A binder for this site on ribosomal RNA small subunit methyltransferase A, from Alphaproteobacteria, had to meet a chemically mixed surface. Built mostly from loops, the site placed prolines, leucines and aromatic rings beside lysines and arginines, posing the problem of covering nonpolar groups without stranding charges away from water. None of the binders described here was made or assayed, and all structures and binding effects are predictions.

The target sequence was: MRKPKEVSAIAPSSAAVARMMTDGVETVEGPILEIGPGTGSFTKVLLERGIAPERLILMELNARFCEELRQRFPGVRVLNQPAQQIGSIGVENLGCVISGVPVLARPQIQREVVGNAFKVMAPDGVFVQITYSPNAPIPEDVQAEMGITARKRGTVWANLPPARVFEFRSRPN

The starting minibinder, of 71 residues, was: EPRPLSEEEIEEVLRRGREELEKTESPEDIEWFIEFLRANLKDAREEGVYIEDPAAFLRAFIEWFRALKAQ

In silico complex, binder last:
């Protein structure tokens, strides 16, 4: 198990978060959507892992970041739209959603985004979420209502607060 | 040899955090913060995580909490 290298390594490490968030992405088929890419640190890792730019869709609320992302990542589709609209952007069978927006303060928005994402997700698609709580960001009873399950990928202890990465998938059956 | 914080050390970190926040924060916000910090410290202990400087760890959590509230 990876442990922070003592407290001396508690400074945030976006590289470690990016690696965990994008783990296994190269085996995913279909479109890949990133929510809240900001300046594109996860976007860069997705491309470095070999994802063709035309498979990537970025949803970013900040118009300046959208403009910067379009210039930095040619071929990547950038939508200046709120993540709640994920079911209305004309994309189906999403293989992966990467959400870089921590959600501790806004649980109802996250439930709406995740719920809408699973309306357009491929059956084996995965929604990957960063959070700062040890617990899954959607309670188990709400997961059951949505028809999804959650699994913790791990914790990046080099972050402060420690960053957790959870994945949601459709329930089997 | 590095080792996780003991239960006693965890309770000391929580006590210091409560004392600091009582100067400026409401009781409801303090209770939320303490339970959030407790959950993180317990998770670190369960995962065998070593925290070399608990005071710096606490300070960073308090700074994060204050930034979150300012949004």
């Amino acid at each position: 198990m990876r442990k922070p290298k003592e407290v001396s390594a508690i400074a945030p490490s976006s590289a470690a978060v990016a690696r965990m968030m994008t783990d296994g992405v190269e085996t995913v088929e279909g479109p890949i959507l990133e929510i809240g890419p900001g300046t594109g640190s996860f976007t860069k890792v997705l491309l470095e892992r070999g994802i063709a730019p035309e498979r990537l869709i970025l949803m970013e609320l900040n118009a300046r970041f959208c403009e910067e992302l379009r210039q930095r990542f040619p071929g990547v589709r950038v939508l200046n739209q709120p993540a709640q609209q994920i079911g209305s952007i004309g994309v189906e069978n999403l293989g992966c959603v990467i959400s870089g927006v921590p959600v501790l303060a806004r649980p109802q928005i996250q439930r709406e985004v995740v719920g809408n994402a699973f309306k357009v997700m491929a059956p084996d698609g995965v929604f990957v979420q960063i959070t700062y709580s040890p617990n899954a960001p959607i309670p188990e009873d709400v997961q059951a209502e949505m028809g999804i399950t959650a699994r913790k990928r791990g914790t990046v202890w080099a972050n402060l607060p420690p960053a957790r990465v959870f994945e949601f998938r459709s329930r089997p059956n | 040899e590095p080792r996780p914080l003991s239960e006693e050390e965890i309770e000391e970190v929580l006590r210091r955090g409560r004392e600091e926040l009582e100067k400026t924060e409401s009781p409801e916000d303090i209770e939320w913060f303490i339970e959030f910090l407790r959950a993180n410290l317990k998770d670190a202990r369960e995962e065998g995580v070593y925290i070399e400087d608990p005071a710096a760890f606490l300070r960073a959590f308090i700074e994060w909490f204050r930034a979150l509230k300012a949004q």

Each design was made from, and compared with, the best one so far, called the parent. Mutations always refer to the binder.

## Design 1: N40E/E52I

N40, in binder helix 2, lay against target P134 and hydrogen-bonded to R164, while the loop residue E52 only grazed target E6 and V7. N40E/E52I was computed to be unfavorable. No reliable binding pose emerged, so contacts could not explain the loss, and neither mutation could be singled out.

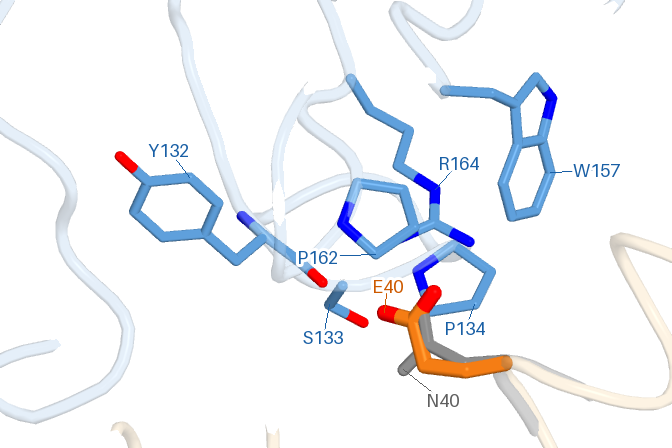
N40E overlaid on the parent's pose near target P134 and R164, with the old side chain gray, the new one orange and target residues blue. In every panel, a dashed line is a polar contact in that particular model; the description keeps to bonds found in a majority of the models.

## Design 2: D53L

D53L replaced a loop aspartate that had no lasting contact with the target. The mutation was computed to be neutral. Although the pose shifted, leucine found no steady partner either, suggesting that this position lay outside the interface.

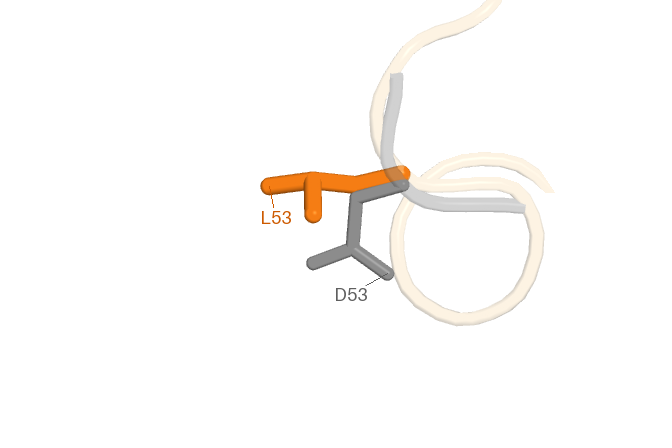
D53L, with the parent overlaid on the new pose and no target residue near enough to draw.

## Design 3: A60M/F61L

In binder helix 3, A60 rested on target L160, and F61 covered target L160, P161 and P162. A60M/F61L was expected neither to help nor to hurt. M60 still met L160, whereas L61 kept only P161. Binder F57 gained target P162, perhaps compensating for the missing ring, and binder D43 lost target P134.

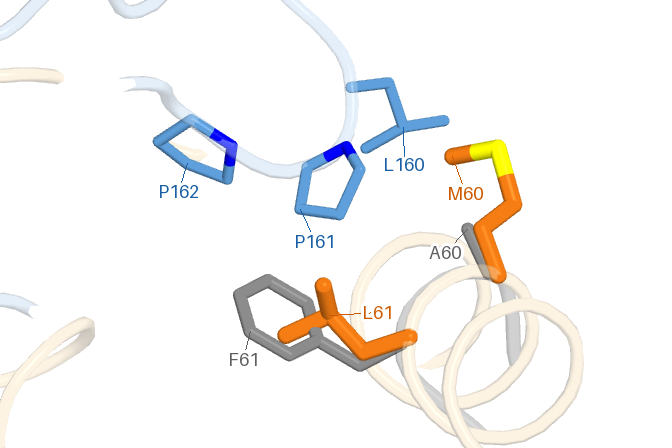
A60M/F61L beside target L160, P161 and P162, with the parent overlaid on the new pose.

## Design 4: D43N

Binder D43, in helix 2, sat against target P134 and W157 and formed salt bridges with K152 and R164. Removing its charge through D43N left predicted binding about the same. Asparagine retained the packing and hydrogen-bonded to R164, while binder F61 lost target L160. A neutral polar contact apparently sufficed here.

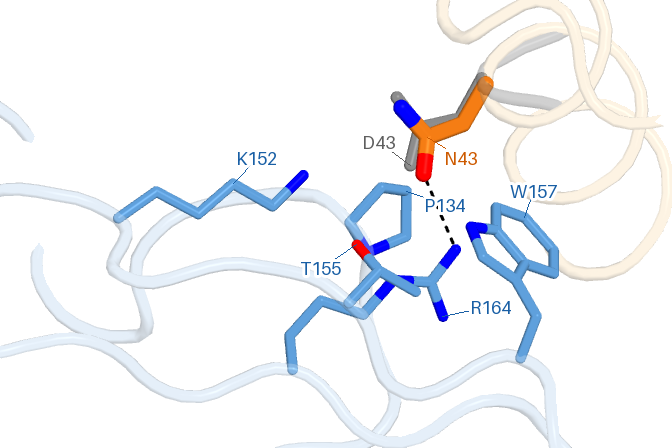
D43N among target P134, K152, W157 and R164, with the parent overlaid on the new pose.

## Design 5: D43T

D43T put threonine in place of the same salt-bridging aspartate. It was expected to hurt, and gave no dependable pose. Since asparagine had been tolerated, lost charge alone was an unlikely cause. Threonine's branched β-carbon may have suited the helix or the local packing poorly.

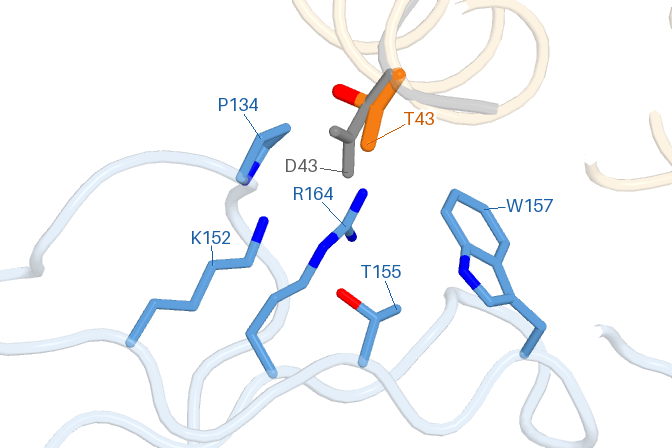
D43T overlaid on the parent's pose near target P134, K152, W157 and R164.

## Design 6: D43S

D43S shortened the side chain that bridged target K152 and R164. The computed effect was negligible. In a shifted pose, serine touched target P134 and W157 and hydrogen-bonded to R164, supporting the inference that threonine's extra methyl group had been the difficulty. The starting design remained the parent.

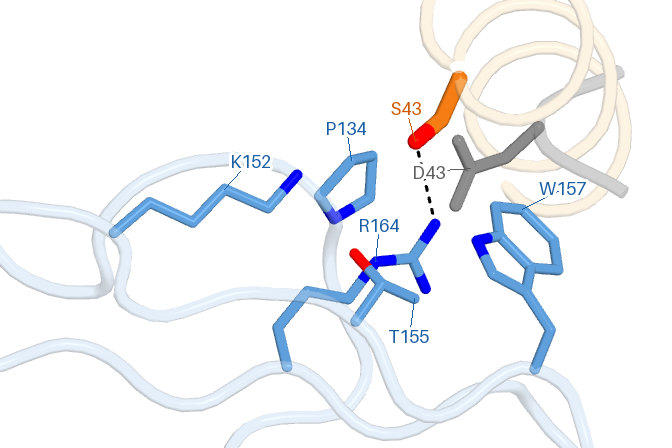
D43S beside target P134, K152, W157 and R164.

## Design 7: F36L

The ring of F36, in binder helix 2, lay against target L104 and Y132. F36L was computed to be favorable and was carried forward. Leucine contacted target S133 instead, and binder N40 gained a hydrogen bond to the target's Y132 backbone. Binder F57 reached target P162, while F61 released L160 and P162. The smaller side chain may have let the helix settle into better hydrogen-bonding geometry.

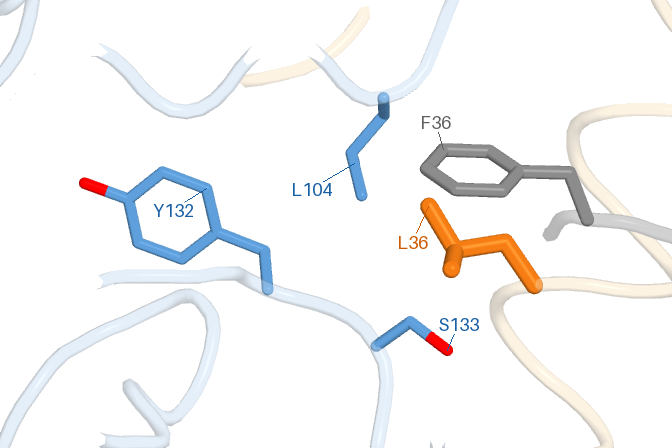
F36L beside target L104, Y132 and S133.

## Design 8: D43Y

In the new parent, D43Y introduced an aromatic ring where aspartate met target P134, K152, W157 and R164. This was computed to be strongly unfavorable. The binder could not be placed reliably, plausibly because tyrosine was too bulky for a space that had accepted aspartate, asparagine and serine.

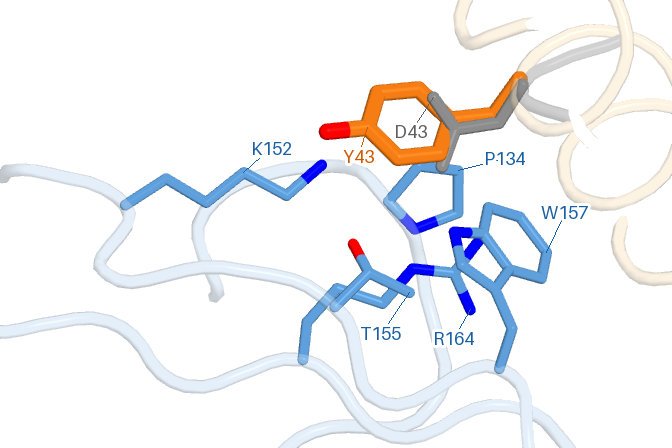
D43Y overlaid on the parent's pose near target P134, K152, W157 and R164.

## Design 9: A56L/L68D

A56L/L68D altered two helix 3 residues, neither in steady contact with the target. The pair was expected to help, and both mutations entered the parent. The pose shifted, bringing binder W32 against target A105, but D68 only brushed A105 and L56 had no regular partner. The benefit may have come from this repositioning, and could not be assigned to either mutation.

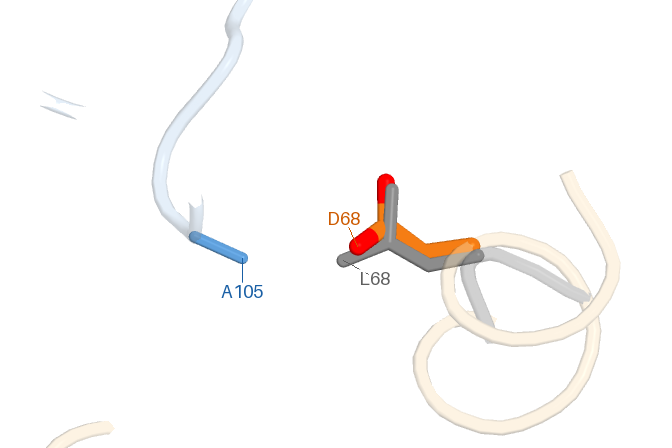
L68D near target A105, with the parent overlaid on the new pose.

## Design 10: W64V

W64, in binder helix 3, was nestled against target L104, Y132 and P161. W64V was computed to be favorable and was retained. Valine kept all these partners, binder A60 gained target P161, and binder Q71 hydrogen-bonded to target R106, although binder L36 lost a contact it had acquired with target L104. A compact nonpolar group probably allowed helix 3 a closer approach.

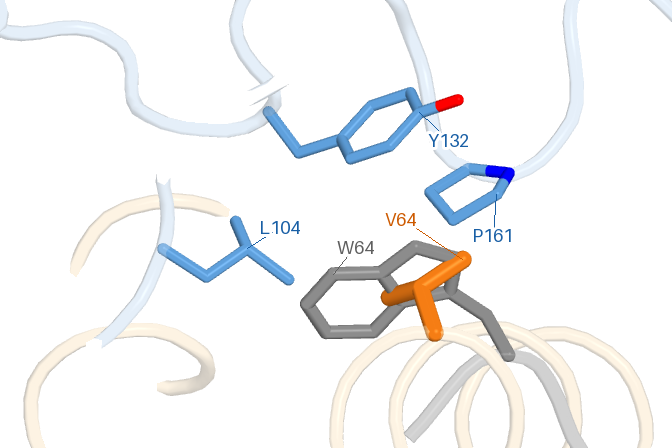
W64V among target L104, Y132 and P161.

## Design 11: A39N/Y50F/L56K

Binder A39, in helix 2, touched target P134, and binder L56 by now lay against target I10 and L160. In the intervening loop, Y50 rested on target E6 and made backbone-to-backbone hydrogen bonds with K5 and V7. A39N/Y50F/L56K was expected to hurt severely, and no trustworthy pose resulted. Placing polar or charged groups against nonpolar partners was a possible cause, though the individual effects were unresolved.

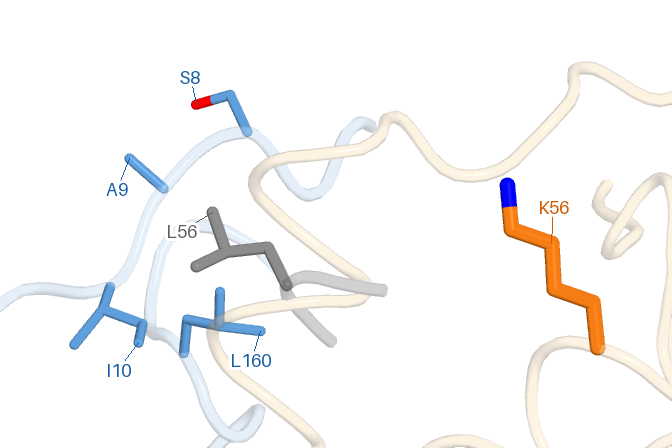
L56K overlaid on the parent's pose near target I10 and L160.

## Design 12: L36F/Y50I

L36F/Y50I restored phenylalanine where leucine touched target S133, and replaced the tyrosine lying along target K5, E6 and V7. Computed to be favorable, this design became the parent. F36 spanned target L104, Y132 and S133, binder D68 gained a backbone hydrogen bond with target R106, and I50 made no persistent contact. The ring may have fitted better after the intervening mutations, but its effect was not separated from that of Y50I.

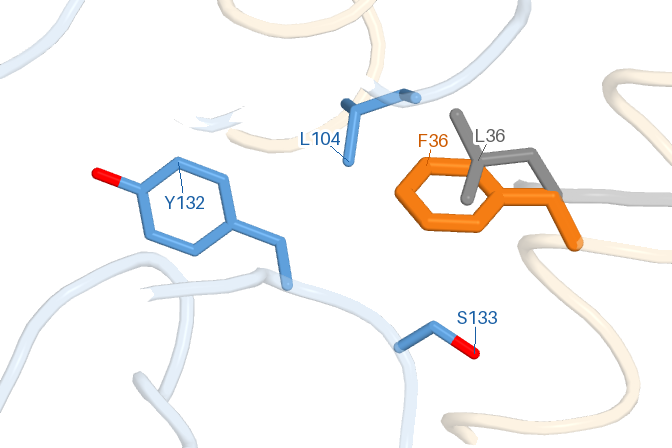
L36F beside target L104, Y132 and S133.

## Design 13: I50Y/F61H

I50Y/F61H changed the unengaged loop isoleucine and the helix 3 ring covering target P161 and P162. Together they were expected to make little difference, and the parent was kept. Y50 regained a backbone hydrogen bond with target K5, but H61 held only P161, and binder D68 lost its salt bridge to target R106. Gains and losses may have cancelled.

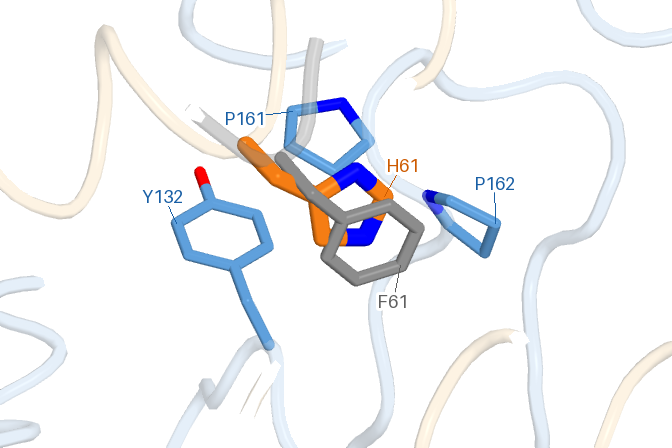
F61H near target Y132, P161 and P162.

## Design 14: P2K/I50Y/E52P

P2K/I50Y/E52P replaced three loop residues that lacked stable target contacts. The combination was expected to help and was adopted. Binder K2 formed a salt bridge with target E6, Y50 paired with the backbone of target K5 and V7 while touching E6, and P52 lay against E6 and V7. Better charge matching near E6 and a stiffer loop could both have contributed, though no mutation was tested alone.

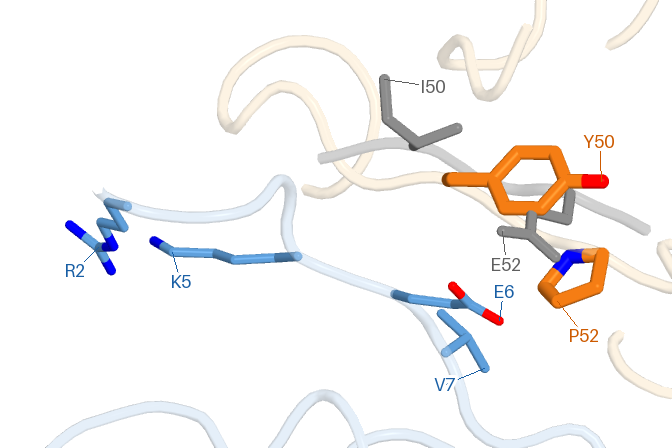
I50Y and E52P beside target K5, E6 and V7.

## Design 15: L56A/D68R

In helix 3, binder L56 contacted target L160. Binder D68 leaned on target L104, hydrogen-bonded to the backbone of L104 and A105, and formed a salt bridge with R106. L56A/D68R was computed to be unfavorable and was discarded. A56 scarcely reached L160, and R68 touched L104 and A105 without the polar bonds. Reduced packing and a positive charge near R106 were both plausible causes.

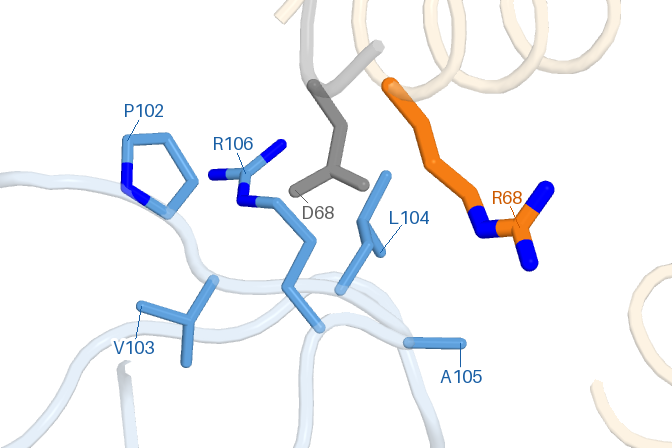
D68R near target L104, A105 and R106.

## The resulting interface

Design 14 was the best overall, carrying P2K/E52P/A56L/W64V/L68D relative to the start. It was computed to be far more favorable than the starting design, with a confidently predicted interface.

Its sequence was: EKRPLSEEEIEEVLRRGREELEKTESPEDIEWFIEFLRANLKDAREEGVYIPDPALFLRAFIEVFRADKAQ

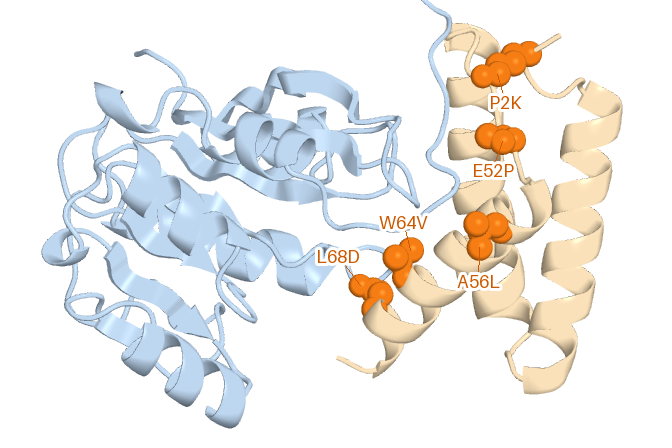
The final complex, with the target pale blue, the binder pale orange and side chains that differ from the start as orange spheres.

The predictions favored a nonpolar core bordered by matched polar groups. On binder helix 2, aromatic W32 and F36 covered the target around L104, although the preference between phenylalanine and leucine at 36 appeared to depend on context. Small A39 and A44 met target P134 and W157, respectively. On helix 3, nonpolar L56, F57, A60 and F61 lined target L160 to P162, and valine was preferred to tryptophan at 64.

At the margins, the predictions favored binder N40 and a small polar residue at 43 facing target R164, with aspartate at 68 beside target R106. Binder K2, E47, V49, Y50 and P52 together engaged target K5 to V7 through complementary charges, packing and backbone pairing. The predictions argued against threonine or a bulky ring at 43 and, less certainly because the mutations came in groups, against glutamate at 40, asparagine at 39, lysine or alanine at 56, and arginine at 68.